Scientist: The target is a LAGLIDADG homing endonuclease domain protein from the Parcubacteria group, with this sequence: MAGFVDGESSFSVAMTKQKYYVYSDGTGQGWKWILNPCFQVYQHENNVDVLLLLKDHVFKTGRIHRKTSPYNVMTYTVENHKTLQEKIIPFFRKYRLATKTQDFEKFTDIIDRIMKKEHLTIGGFKRIVDIAFTMNAQGKNRKYSKEYISETLSEQFDTLRKSSETTRQNQNIKTDKI

The starting design is a 78-residue minibinder: DDFDDFVDDPRELLRAFLRMMRRRFRGRRGRFRRFRRLLRRARSEDEFYRVLRYLRRYGPYNPSIRFLVFLIFELQRQ

Predicted structure:
Amino acid sequence: MAGFVDGESSFSVAMTKQKYYVYSDGTGQGWKWILNPCFQVYQHENNVDVLLLLKDHVFKTGRIHRKTSPYNVMTYTVENHKTLQEKIIPFFRKYRLATKTQDFEKFTDIIDRIMKKEHLTIGGFKRIVDIAFTMNAQGKNRKYSKEYISETLSEQFDTLRKSSETTRQNQNIKTDKI
Amino acid sequence: DDFDDFVDDPRELLRAFLRMMRRRFRGRRGRFRRFRRLLRRARSEDEFYRVLRYLRRYGPYNPSIRFLVFLIFELQRQ
């Protein structure tokens, strides 16, 4: 029963730049790398009722949105790290729906590392990036190269170390988007 | 048992799934009623595959529907 993960769903880890402000008045702005793991299910727009059943009756979380391209595809998405660790991953592990895919095991490893706060150090963040770049056809479709992320990551951690280590949890961990 | 941690009302899930499937059979009520009967009675692996074969021939079929049929089959065996 592993065909569901291979056919109409995916586990992925995006790396995006997020704007932040040093001061509450909006001055002192910068950018930081955010790890954005997600679980997604795709359906043709005529089949959105499948996604509603997942959202409302199976997982009872997540959001549904239209894919930008192609426009006739709807997407069910779960992005909250705790929800991924506590609901999505155990569900697929229990029913052996994804245990044979290398991407699922890599996704699980990355979520575990994030929940342990390993991404709050430069070494831990780099290890997660290395794992993520082995996912989904060796990262061929990624917007940023691993080298670019690695080069700019040191600046992020140098700034955070100088300003305050106590604020890193609010700036480095994606909050619930659902 | 462990399933109750992920699906807190299995009967509600089954009702919602069957409501969806009735719509997808598009008024072919005899075909839907037979699907429903086959699904509700399925307890063995052979019976589960019989439900999937019925869907492939007479009803809507895709990986997500197969997943939901599997999930309901597992619910009913516990």

How does it sit?

Colleague: Mainly on its first and fourth helices. In helix 1, L13, F17 and M20 cover the target's V50, L53, H57 and V58, while R23 and R24 pair with its D49. In helix 4, S64 hydrogen-bonds to the target's E8 and Q43, and F67, F70 and L71 meet a hydrophobic patch including its F4, F91 and L97. Every structure and outcome here is computed, not measured.

Scientist: Taking that as the template, how would you classify D2N+F17N+M20Y+F67M?

Colleague: Strongly affinity-reducing, by prediction, with no reliable pose. D2 only grazed the target, but F17 and M20 covered its L53, and F67 nestled among its F4, L54, F91 and L97. Disturbing both helices' hydrophobic contacts at once may be too much.

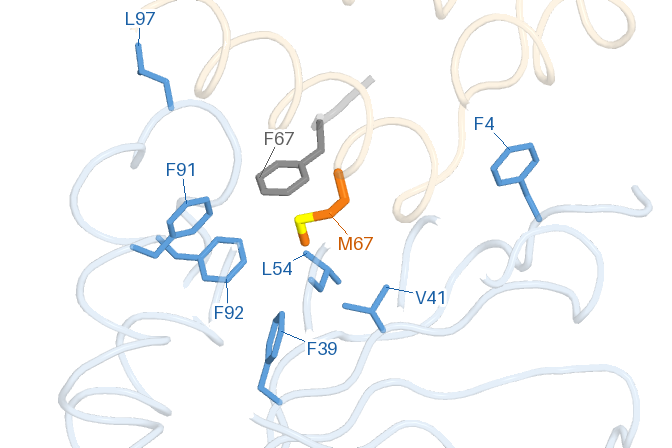
F67M near the target's F4, L54, F91 and L97, with the old side chain gray, the new one orange and target residues blue. Here and below, any dashes link polar atoms that lie close in one sampled model; some don't hold up in repeat predictions, and the text doesn't count them.

Scientist: I'm thinking about F3L+L13R+R24M+P63L. Worth it?

Colleague: Probably not; binding is predicted to fall sharply, and the placement becomes uncertain. F3 and P63 rested against the target's Y95 and E8. L13R puts a charge where leucine met the target's H57 and V58, and R24M removes the side chain that bonded to its N47 and D49. Either could be costly.

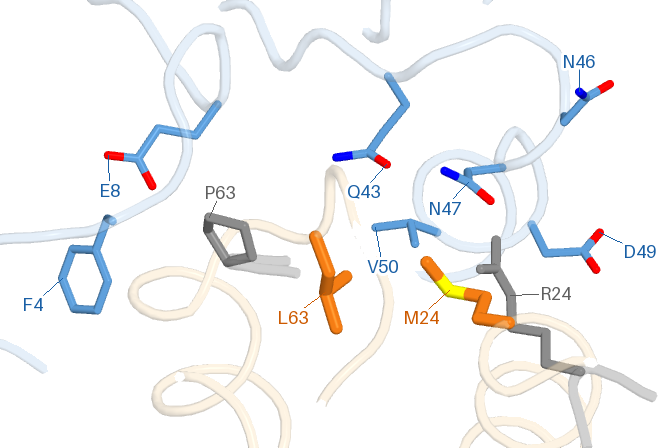
R24M and P63L near the target's E8, N47 and D49.

Scientist: Good or bad for binding: E12L+A16G?

Colleague: Bad, as modelled. Both helix 1 residues leaned on the target's H57. Now L12 just brushes it, and G16 only grazes the target's L53. Glycine also tends to loosen helices. A new hydrogen bond from Q78 to the target's Y95 apparently doesn't compensate.

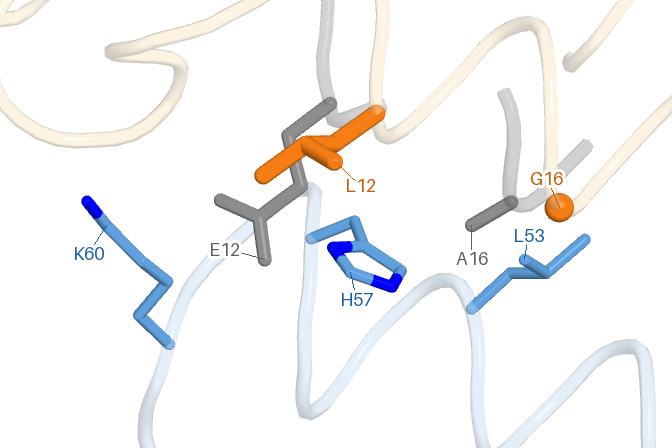
A16G and E12L near the target's L53, H57 and K60.

Scientist: Does E12F+F70L damage binding?

Colleague: It does; predicted binding suffers. F12 hardly reaches the target's H57, and L70 keeps the target's L97 but loses M1 and Y95. Both hydrophobic replacements for E12 weaken the histidine contact, though neither comes alone.

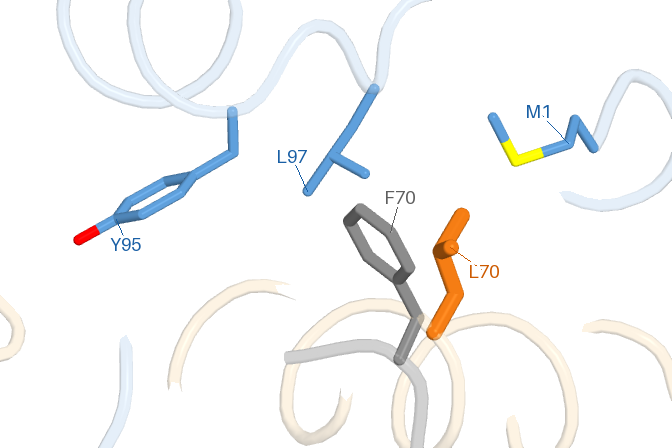
F70L near the target's M1, Y95 and L97.

Scientist: What's the effect of L13F+N62H+R66E+F67I?

Colleague: Negative, and heavily so in the prediction. The pose shifts. F13 keeps leucine's partners, but H62 moves from the target's E8 to G3, and E66 bonds to its Y95. I67 touches the target's F91 and F92, abandoning F4, L54 and L97. S64 loses its bonds to the target's E8, so helix 4 seems to have slipped its anchor.

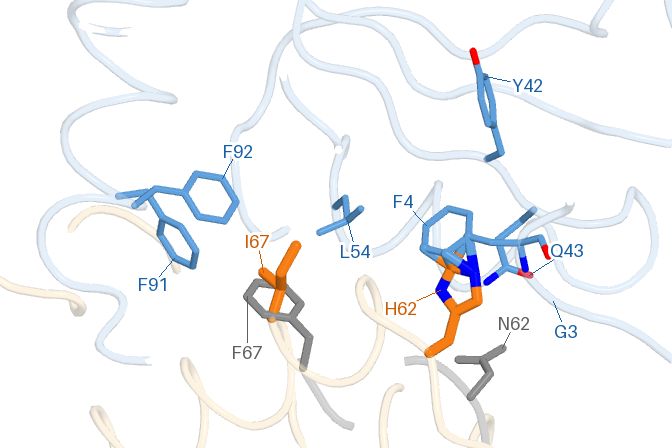
F67I and N62H near the target's G3, F4, F91 and F92.

Scientist: How would you classify M20K+P63R+R66Y+L71D?

Colleague: Predicted to be strongly affinity-reducing, with no dependable binding geometry. P63 touched the target's E8, and R66 was peripheral. M20 covered the target's V50 and L53, and L71 its V58 and F91. Burying charges against those greasy surfaces is a likely cause.

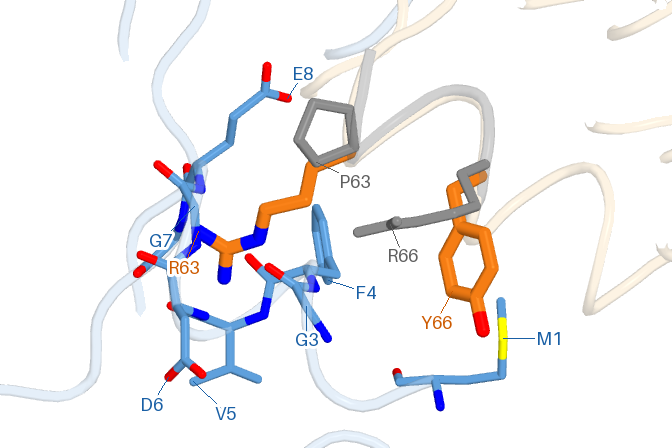
P63R and R66Y near the target's M1, G3 and E8, with the variant laid onto the template's pose.

Scientist: Is F6L+F67V+F70M+L71F worth it?

Colleague: Probably not; a large drop in binding is expected. F71 adds the target's Y95 to its contacts, but L6 only skims the target's P90 and F91, V67 retains just its F4, and M70 finds no lasting partner. S64 again loses its bonds to the target's E8. The hydrophobic patch looks underfilled.

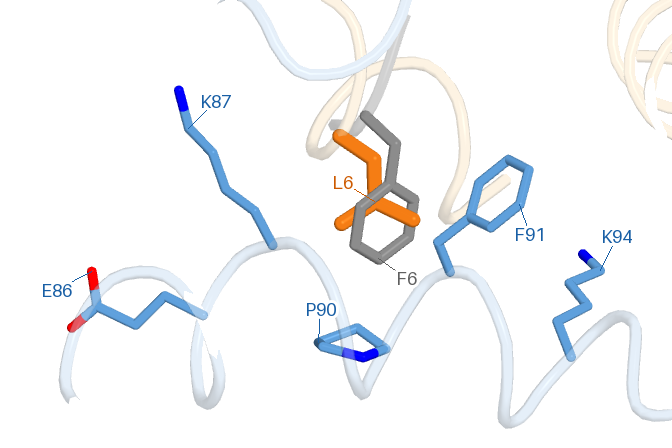
F6L near the target's K87, P90 and F91.

Scientist: Good or bad: N62H+P63Y+S64V+F70L?

Colleague: Neither, by prediction. H62 and Y63 leave the target's E8, and L70 again holds only its L97. V64 cannot make serine's side-chain hydrogen bonds, but settles against the target's Q43 and V50. Hydrophobic contact may be offsetting the lost bonds.

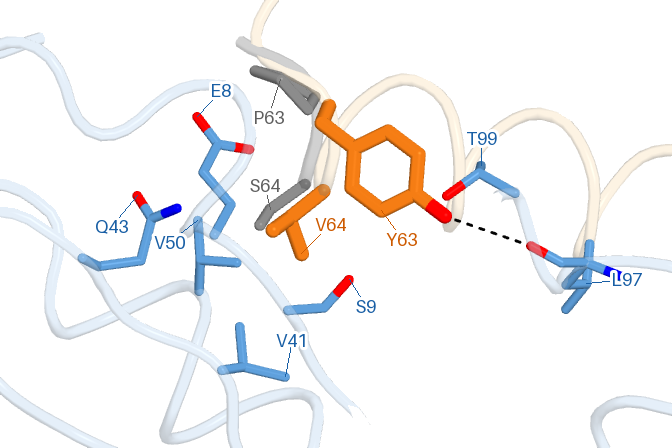
S64V and P63Y near the target's E8, Q43 and V50.

Scientist: Does D8P+P63G damage binding?

Colleague: It doesn't; predicted binding improves. In the opening loop, D8 formed a salt bridge with the target's K60, whereas P8 lies against its V58 and F91. E12 takes over that bridge and hydrogen-bonds to the target's H57. At the start of helix 4, G63 makes a backbone hydrogen bond to the target's E8, which proline, lacking an amide hydrogen, cannot donate. Either mutation could be responsible, and both enter the template.

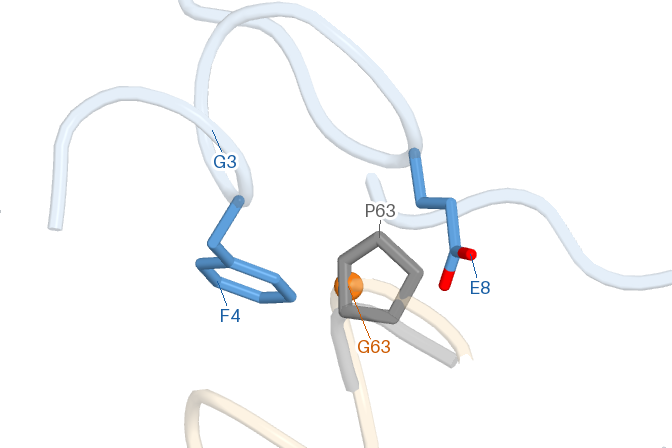
P63G near the target's G3, F4 and E8.

Scientist: R66Q+L68T?

Colleague: Negative, as computed. Position 66 hardly touches the target either way. L68 sat against the target's L53, which the shorter, polar T68 only brushes, so that seems the likelier cause. R23 also loses its salt bridge to the target's D49.

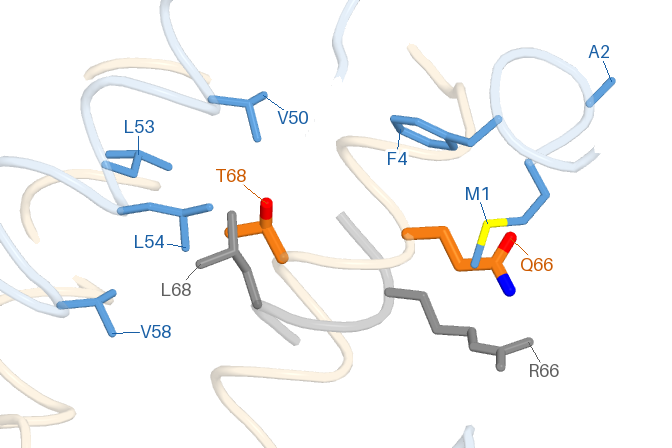
L68T and R66Q near the target's M1, V50 and L53.

Scientist: How would you classify F3Q+F17L+R66I+L68I?

Colleague: Neutral in the prediction. Q3 gives up the target's P90 and K94, and L17 loosens on its L53. Meanwhile I66 gains a firmer contact with the target's M1, and I68 covers its L53 and L54. The gains may balance the losses, and the template stays.

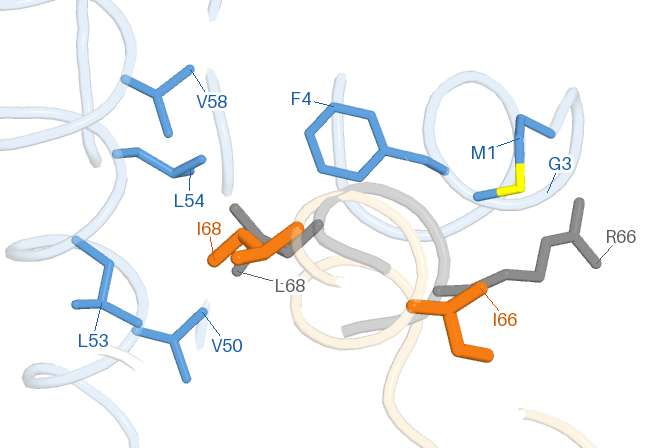
L68I and R66I near the target's M1, L53 and L54.

Scientist: I'm thinking about F17Y+S64R+F67L+F70W. Worth it?

Colleague: Probably not; binding is predicted to fall. Y17 still meets the target's L53, but R64 lies against its V41 and Q43 without serine's hydrogen bonds, and G63 loses its bond to the target's E8. L67 gains the target's V5 but drops L54 and F91, while W70 loses its M1. Arginine may be too bulky for that spot.

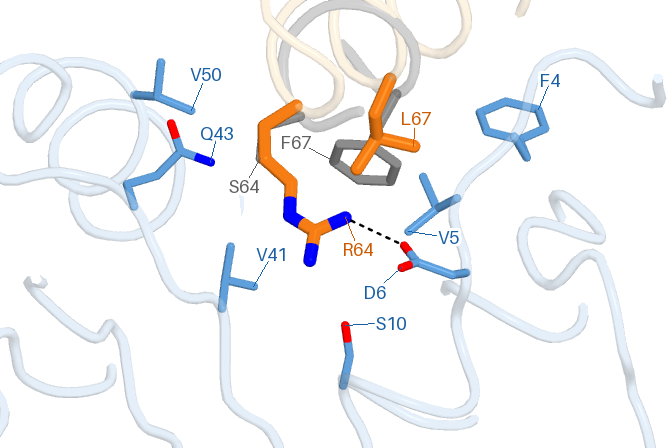
S64R and F67L near the target's F4, V5, V41 and Q43.

Scientist: Good or bad: R23P+F67M?

Colleague: Neither; modelled binding is about the same. P23 forfeits the salt bridge to the target's D49, M67 keeps its F4 and L97 but not L54 or F91, and E12 loses its polar bonds. The contacts don't explain this tolerance, but it suggests F67M alone doesn't account for the first round's collapse.

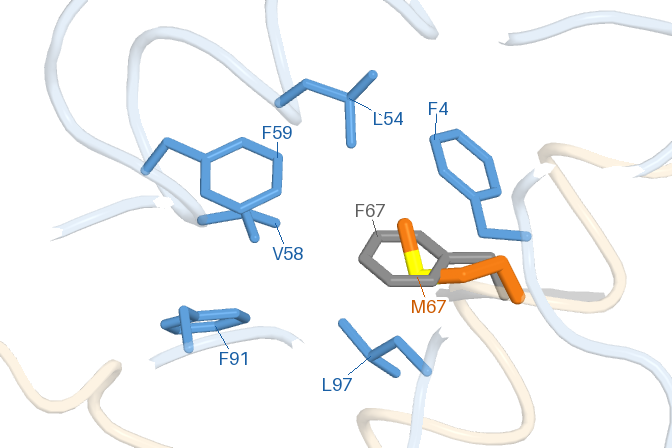
F67M near the target's F4, L54, F91 and L97.

Scientist: Does F6Y+P8A+L13D+R23K damage binding?

Colleague: It does, severely, in the prediction, and no trustworthy pose emerges. F6 and P8 both touched the target's F91, and R23 paired with its D49. My main suspect is L13D, which sets a carboxylate where leucine covered the target's L53 and V58.

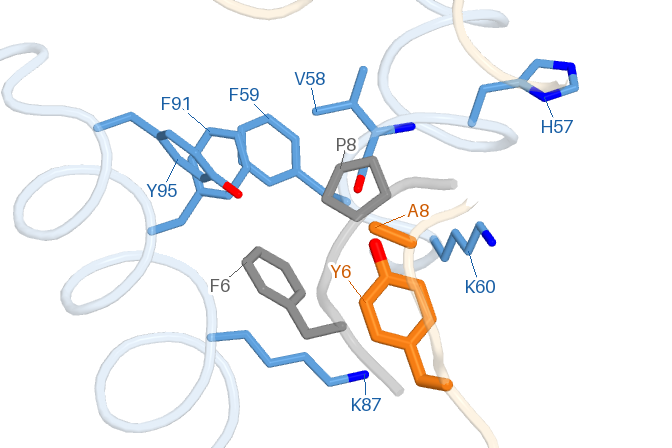
F6Y and P8A near the target's V58, K87 and F91, with the variant laid onto the template's pose.

Scientist: F3Y+A16S+E74F+L75H?

Colleague: Negative, by prediction. S16 adds a hydrogen bond to the target's H57, H75 adds one to its Y95, and F74 presses closer to that tyrosine. But Y3 leaves the target's P90 and K94, E12 loses its polar bonds, and L13 comes off the target's V58. The new contacts may come at the expense of helix 1's fit.

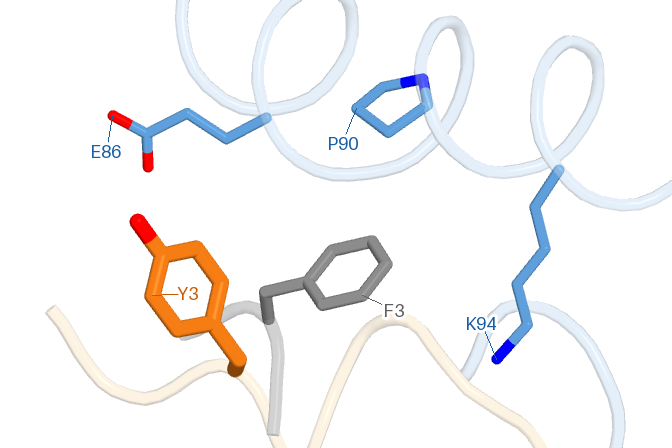
F3Y near the target's E86, P90 and K94.

Scientist: How would you classify F3L+S64T+L68V+F70T?

Colleague: Affinity-enhancing, as predicted. T64 keeps serine's hydrogen bonds to the target's E8 and Q43 and, with its extra methyl, also reaches V50 and L54. V68 retains the target's L53, T70 retains its M1 and L97, and L3 moves to its K82. F67 gains the target's F59 and F92, and L71 its L97, although R23's salt bridge goes. Smaller neighbors may let helix 4 seat more closely. No mutation is isolated, and all four join the template.

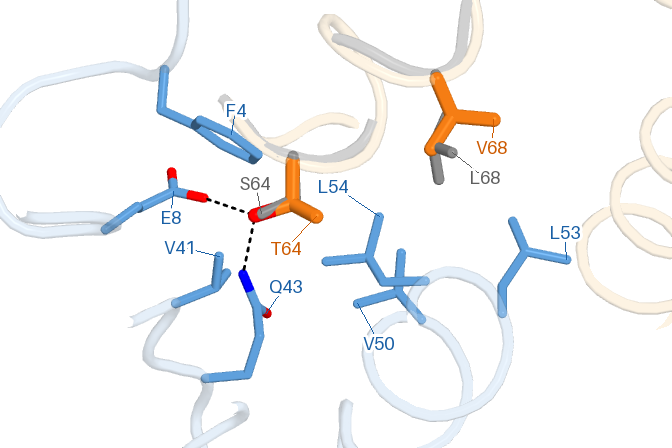
S64T and L68V near the target's E8, Q43, V50, L53 and L54.

Scientist: Is F6L+E74Q worth it?

Colleague: Not for binding; little change is expected. L6 keeps the target's K87 but loses K60, as does E12. Q74 hydrogen-bonds to the backbone of the target's Y95, which glutamate only grazed. It looks like an even trade, so the template stays.

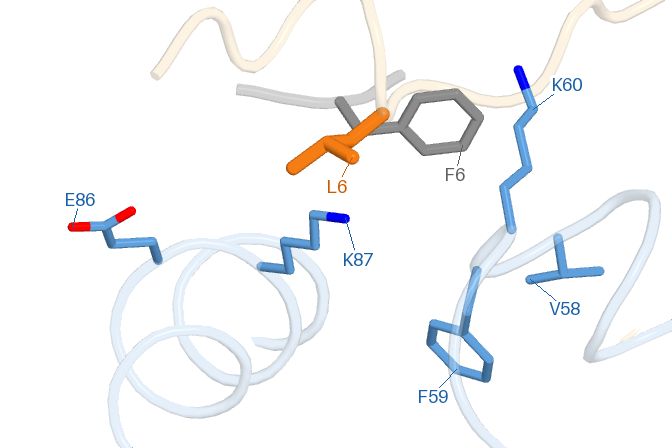
F6L near the target's K60 and K87.

Scientist: Which design comes out best overall?

Colleague: The one carrying D8P+P63G and F3L+S64T+L68V+F70T. It has a confidently modelled interface and is predicted to bind far better than the start: DDLDDFVPDPRELLRAFLRMMRRRFRGRRGRFRRFRRLLRRARSEDEFYRVLRYLRRYGPYNGTIRFVVTLIFELQRQ

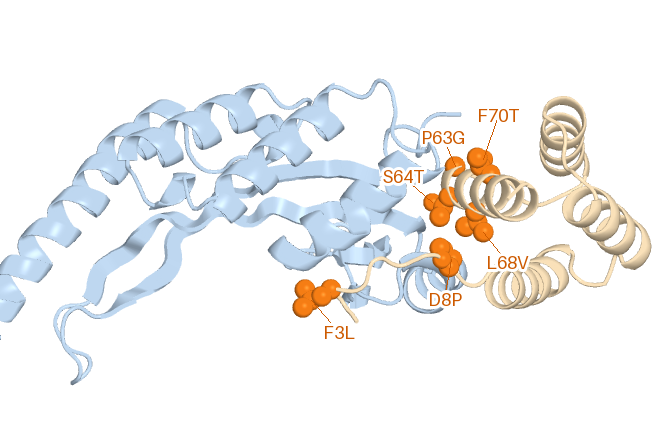
The final complex, with the target pale blue, the binder pale orange and side chains that differ from the start as orange spheres.

Scientist: So what does this target want from a binder?

Colleague: The predictions favor a hydrophobic core with well-placed polar bonds at its edges, though grouped mutations make each position's role an inference. On helix 4, F67 and L71 fill the patch around the target's F4, F91 and L97; methionine is tolerated at 67. G63 and T64 bond to the target's E8, with threonine supplying both a hydroxyl and hydrophobic contact. Position 68 suits an aliphatic side chain against the target's L53, and 70 can be small.

On helix 1, the predictions favor L13, F17 and M20 over the target's V50, L53 and V58, A16 beside its H57, E12 toward its H57 and K60, and R24 toward its N47 and D49. In the loop, P8 extends the hydrophobic cover. R23's salt bridge appears dispensable.

They disfavor charges at 13, 20 or 71, hydrophobic replacements for E12, arginine at 64, threonine at 68, and stripping several core contacts at once. Extra hydrogen bonds around the target's Y95 bring no predicted gain in the combinations tried.